A tyrosine in a loop was the most distinctive residue of this site on a DUF2384 domain-containing protein from the Bacteroidota/Chlorobiota group, the target of an antibody Fv. All structures and changes in binding described here were computed, and none was measured.

Target sequence: MNYASWDLSTAAAKISKGLPLRILTDIQKRLELSNTELAEAISIPVRTLARRRNEKRLSPTESERAWRIARLIDRAAEVLGGEEKARKWMKGPNYALGNVSPIEMAKTEPGTEIVEQLLGQIEHGIPV

Starting Fv: VH: QVQLQQSGAELVRPGTSVKISCKASGYTFTKYFIGWVKQRPGHGLEWIGDILPGDGRINYNEKFKGKATLTADTSSSTAYMQLSSLTSEDSAVYFCATVGLALSYWGQGTTLTVSS VL: DIQMTQSSSSFSVSLGDRTTITCKASEDILILLAWFQQKPGNAPRLLISGANKLQTGVPSRFSGSGSGKDYTLSITSLQTEDVATYYCQQQLRAPGTFGGGTKLEIK

Modelled complex:
Amino acid sequence: MNYASWDLSTAAAKISKGLPLRILTDIQKRLELSNTELAEAISIPVRTLARRRNEKRLSPTESERAWRIARLIDRAAEVLGGEEKARKWMKGPNYALGNVSPIEMAKTEPGTEIVEQLLGQIEHGIPV
Amino acid sequence: QVQLQQSGAELVRPGTSVKISCKASGYTFTKYFIGWVKQRPGHGLEWIGDILPGDGRINYNEKFKGKATLTADTSSSTAYMQLSSLTSEDSAVYFCATVGLALSYWGQGTTLTVSS
Amino acid sequence: DIQMTQSSSSFSVSLGDRTTITCKASEDILILLAWFQQKPGNAPRLLISGANKLQTGVPSRFSGSGSGKDYTLSITSLQTEDVATYYCQQQLRAPGTFGGGTKLEIK
């Protein structure tokens, strides 16, 4: 699934209805996360995450957080040239982020915006 | 336009301290890290550390911990680097540069000479 | 720390020639490699970021390539203003280490 390909109006509509649990499985698999790490990345308590396994959809709030991470993974894979590079980049400390990882930065919407700008700078060069 | 203006050359004695300034303009000072780089004559470039103004987040090259102290004053849009317990090994040109823009804007450099 | 090696410290080239400068990282740096140009008495100038992204205002005779651990800066049709020292820097994680530099001179 390519979450970065959704236009904003489509993403907003899908998030408002709640995304299917597959997005969590996708994130966890692509980044090779434990259940605890997944819970931290999307800011959901571990026990809540376990309960979601018996449900069909995430809440709208959880869906927004999950979509932010999933979209960044897609963009990183495109910009860096592969899934393994995206995983290493998303999880590792980053020079341009003051040795904070992109996944840690992306816990907030402003932090996600910073990571998106960094990927744009890597892809297109730095504007003058 | 982005500009980083550094303080002037310094001639100091061993064992003293010096504080080099880097005044930023043309962008939001708190948005990007300011990095510091050392260049000795005949040597390459050596990263010292960086600071995110406002936030106060600082990264040091382990080699420079205890030697360099980075600070920033958001009200004046100025970053500072203090070098302590100076020796002749600290004689170099020091640059500040924006980080997070791939070090695309650099100050003009500050020459430090430590002489007995 | 990630070590950056530029195998040539200097060499002379003729005007109009093509030349290449290499940079090797001690580990995969995920294309997060910058090239800088420095002329005597000046601060370094960013030429290329992300291994191959030419910065605005840099002449198109400069290009970058590479991935993993191995990276190359190419200059086609060398001009007199290209006489400088060239540094690579890895930008994957702190400390953002530089290569030792490669000085280009005109024959």

Numbering runs sequentially along each chain. Antibody residues are marked heavy or light; unmarked residues belong to the target.

In the starting model, that tyrosine, Y95, lay against heavy W47 and V99 and hydrogen-bonded to light Q89 and the backbone of light L92. CDR-L1 covered a helical patch comprising L80, K85, K88 and W89, while CDR-L2 reached the target's C-terminal tail.

## Heavy 101 and 102

Heavy L101H/A102S, in CDR-H3, was predicted to bind worse than the starting design. Heavy L101 had grazed Q121 and I126, and heavy A102 had rested on I126. The mutant could not be placed reliably, but two polar replacements may have suited the isoleucine poorly.

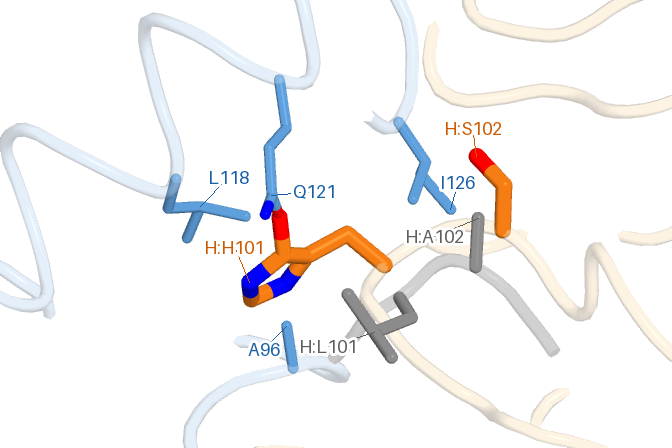
Heavy L101H/A102S near target Q121 and I126, with old side chains gray, new ones orange and target residues blue. Only one of the repeated predictions is pictured each time, with dashes for its possible hydrogen bonds; only those that persist from model to model count as bonds in the text.

## Heavy 50 and 57

Predicted affinity fell sharply with heavy D50E/R57E, in CDR-H2. Heavy D50 had no consistent partner, and heavy R57 only brushed L97, V100 and M105. Those contacts did not explain so large a loss, and the mutant's pose was uncertain.

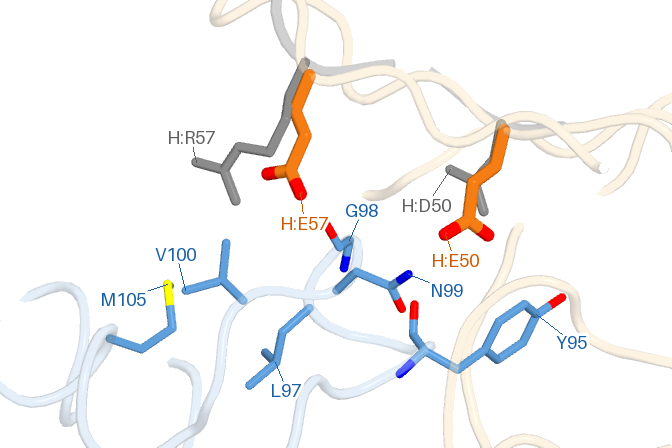
Heavy D50E/R57E laid onto the earlier design's pose, near target Y95, L97, V100 and M105.

## Light 55 and 93

Light Q55W/R93L was inferior by the score. Light Q55, in CDR-L2, had skimmed G125 and I126, while light R93, in CDR-L3, had lain against P93. Both polar side chains became hydrophobic, but without a dependable model neither could be singled out.

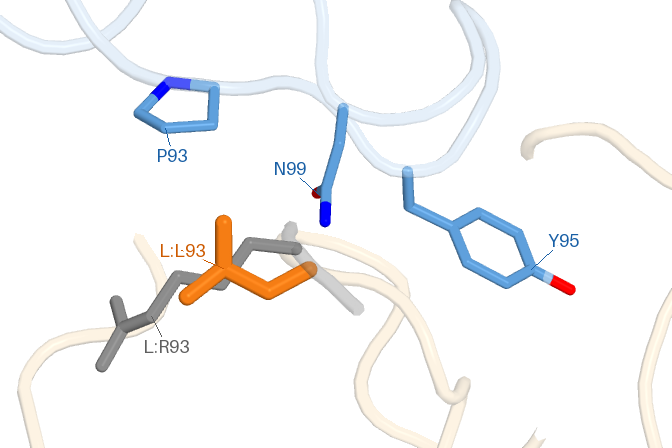
Light R93L beside target P93, Y95 and N99.

## Tryptophan at light 93

Light R93W alone was predicted to be very harmful. The arginine had rested on P93, and no convincing arrangement emerged for its replacement. A broad, rigid indole perhaps could not follow the target loop as arginine had.

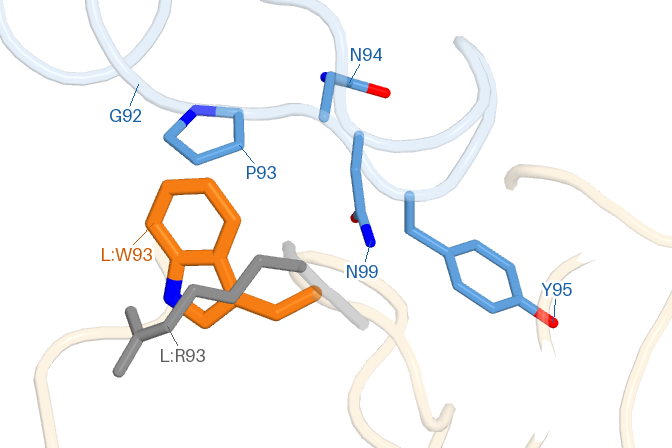
Light R93W beside target G92, P93, N94 and Y95.

## Lysine at light 93

With light R93K, predicted affinity decreased. Lysine kept the charge but only grazed P93 and Y95, and the salt bridge from light D28 to K85 disappeared. Together with the leucine and tryptophan mutants, this suggested that arginine's reach and flat guanidinium group mattered beyond charge alone.

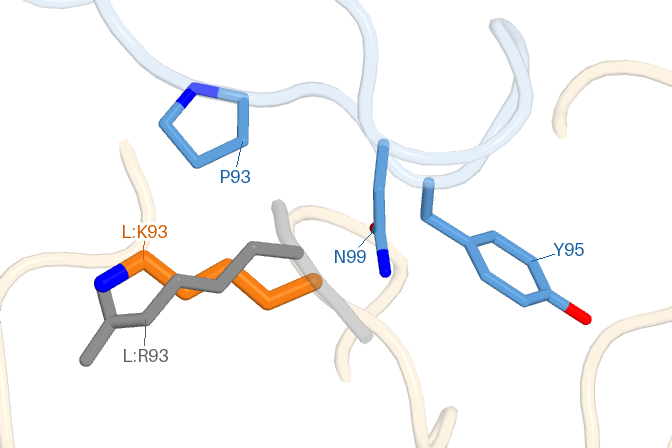
Light R93K beside target P93, Y95 and N99.

## Light 49 and 92

Light S49T/L92I was predicted to bind worse. Light S49, in the framework, had just reached G125 and I126; light L92, in CDR-L3, had made a main-chain hydrogen bond with Y95. Both replacements were β-branched and might have strained the backbone, though the pose was too doubtful to tell.

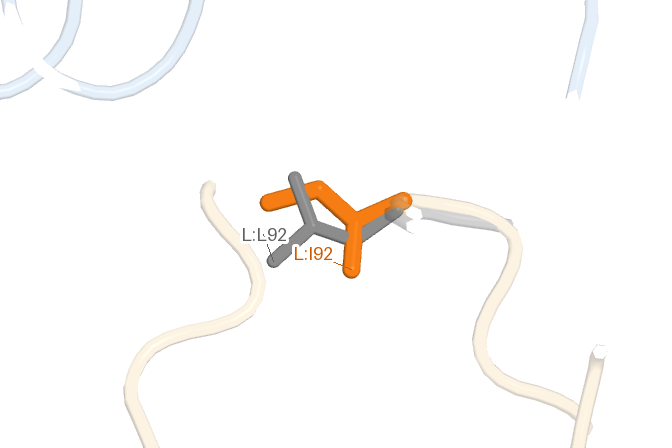
Light L92I, with no target residue close enough to be drawn.

## Heavy 101 and light 96

Heavy L101K/light G96S was predicted to be harmful. Heavy L101 had sat at the edge of Q121 and I126, and light G96, in CDR-L3, had made glancing contact with Y95. Added charge and polarity may have been unwelcome there, but no trustworthy complex was obtained.

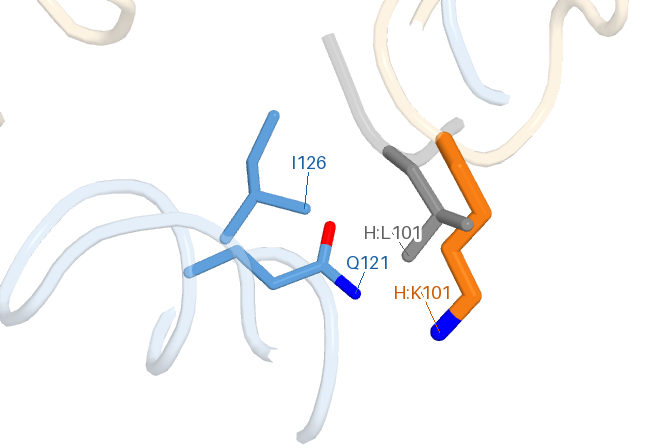
Heavy L101K near target Q121 and I126.

## Heavy 103 and light 96

Heavy L103F/light G96P was predicted to bind better and replaced the starting design as the current lead. Both positions, in CDR-H3 and CDR-L3 respectively, went from grazing Y95 to packing against it. Phenylalanine and proline rings plausibly made a snugger pocket, though their contributions could not be separated. Light D28 gained a salt bridge to K88, while light Q89 and Q91 released Y95 and heavy N59 lost its packing on G98.

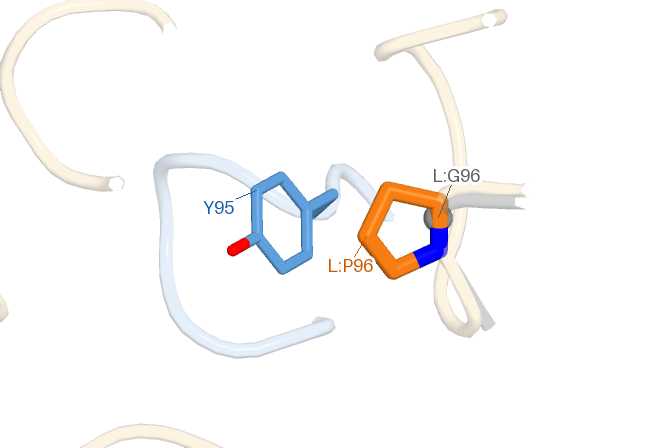
Light G96P beside target Y95.

## Heavy 101 and light 30

Heavy L101M/light L30E was far inferior to the current lead by the score. In the lead, heavy L101 leaned on I126, and light L30, in CDR-L1, lay across K85, K88 and W89. The mutant gave no reliable pose. Glutamate might seem suited to two lysines, but the leucine had probably been using their aliphatic stems and the tryptophan ring, a poor setting for a carboxylate. The methionine could also have contributed.

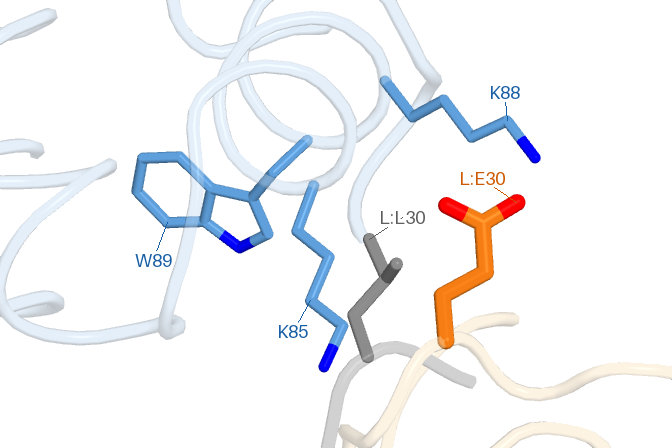
Light L30E beside target K85, K88 and W89.

## Light 32 and 56

Light L32F/T56N left predicted affinity essentially unchanged and was not kept. In CDR-L1, light F32 retained the leucine's contact with I122 and added L80 and W89. In CDR-L2, light N56 lost the threonine's contact with V128. Heavy A102 also left I126, and light L30 left K85, so gains and losses may have cancelled.

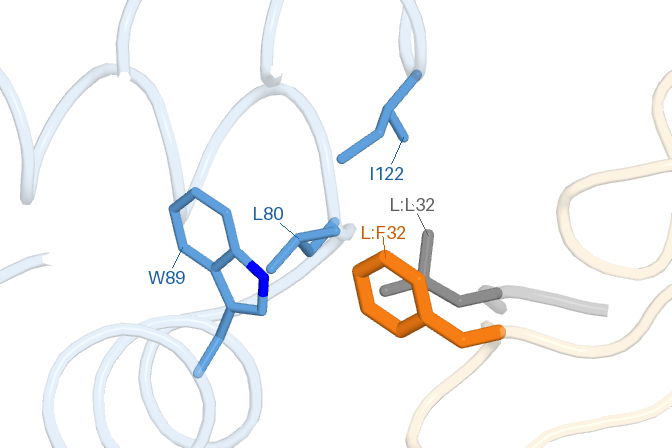
Light L32F among target L80, W89 and I122.

## Isoleucine at light 30

Predicted affinity increased with light L30I, which joined the current lead. Isoleucine preserved the contacts with K85, K88 and W89 and also reached L80. Since this was the only substitution, moving the branch closer to the backbone apparently gave a better fit to the helical patch.

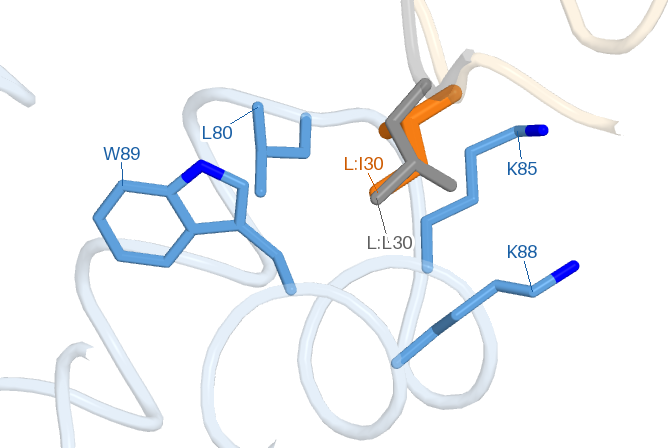
Light L30I against target L80, K85, K88 and W89.

## Heavy 104 and light 30

Heavy S104I/light I30M was predicted to bind worse. Heavy 104, in CDR-H3, went from having no steady partner to packing on I126, and heavy F33, N59 and L101 gained contacts. However, light M30 no longer reached L80, light I31 lost it too, and the bridge from light D28 to K88 broke. The weakened CDR-L1 grip seemingly outweighed the additions.

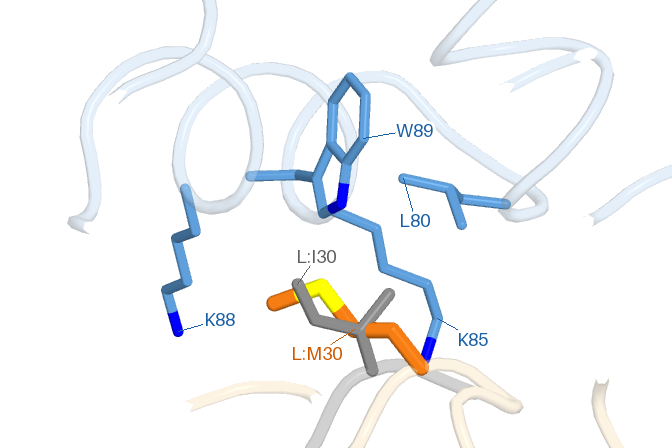
Light I30M beside target L80, K85, K88 and W89.

## Heavy 104 and light 28

Heavy S104N/light D28A was predicted to be strongly harmful. Neither serine nor asparagine at heavy 104 engaged the target consistently, whereas alanine at light 28, in CDR-L1, removed the salt bridge to K88. That loss was the likelier cause, and new contacts from heavy F33 to G98 and heavy N59 to N99 did not compensate.

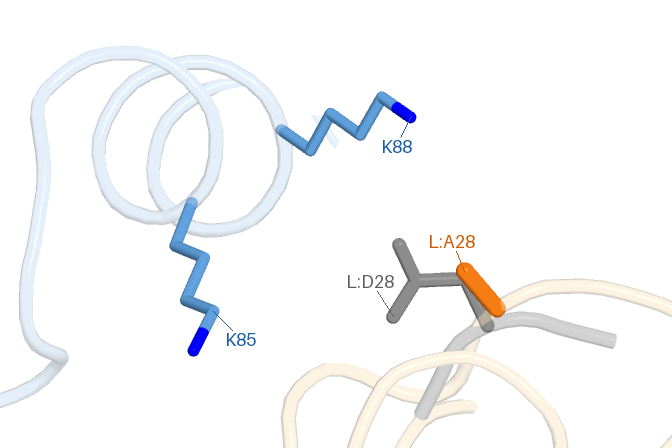
Light D28A near target K85 and K88.

## Heavy 99 and light 94

Heavy V99R/light A94S was superior by the score and became the current lead. In CDR-H3, the valine had simply packed against Y95. Arginine kept that contact, hydrogen-bonded to Y95, and extended to V128, packing against it and bonding to its backbone. In CDR-L3, light S94 only brushed Y95 and N99, as the alanine had. Light L46 gained P127 and light R93 gained G92. The arginine's link between loop and tail was the probable benefit, although it was not tested alone.

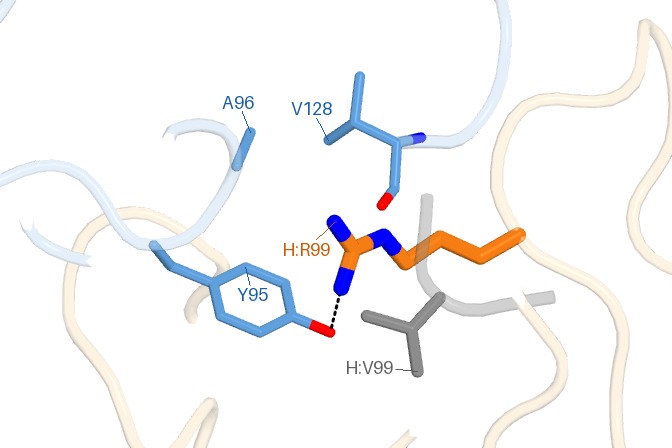
Heavy V99R near target Y95, A96 and V128.

## The resulting Fv

The best design carried heavy V99R/L103F and light L30I/A94S/G96P. It was predicted to bind far better than the starting Fv, with a confidently modelled interface.

Final Fv: VH: QVQLQQSGAELVRPGTSVKISCKASGYTFTKYFIGWVKQRPGHGLEWIGDILPGDGRINYNEKFKGKATLTADTSSSTAYMQLSSLTSEDSAVYFCATRGLAFSYWGQGTTLTVSS VL: DIQMTQSSSSFSVSLGDRTTITCKASEDIIILLAWFQQKPGNAPRLLISGANKLQTGVPSRFSGSGSGKDYTLSITSLQTEDVATYYCQQQLRSPPTFGGGTKLEIK

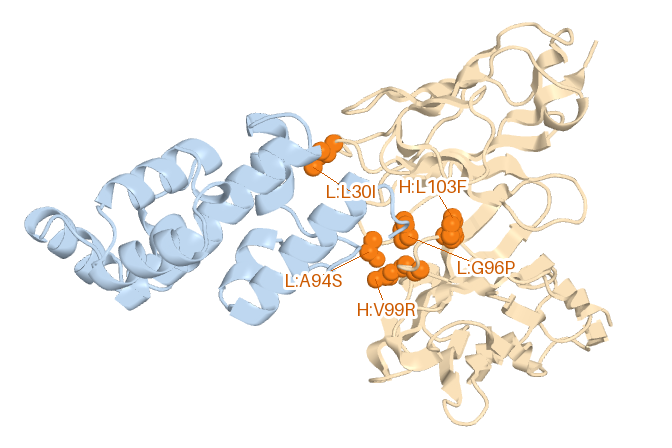
The final complex, with the target pale blue, the antibody pale orange and side chains that differ from the start as orange spheres.

The predictions favored enclosing Y95 with rings, at heavy W47 and light P96, and supplying hydrogen bonds from heavy D50, heavy R99 and the light L92 backbone. Beside it, P93 was best served by arginine at light 93.

On the helical patch, they favored branched hydrophobic side chains: light I30 across L80, K85, K88 and W89, light I31 on L80, and light L32 on I122. An acid at light 28 paired with K88.

The tail was held through backbone hydrogen bonds: G125 with light S49 and Q55, P127 with heavy G100, and V128 with heavy R99, whose long side chain also reached Y95.

The predictions argued against replacing light R93, even with lysine. Less certainly, because these substitutions came in pairs, they disfavored removing the acid at light 28, putting glutamate or methionine at light 30, placing polar residues at heavy 101 and 102, and introducing glutamates at heavy 50 and 57.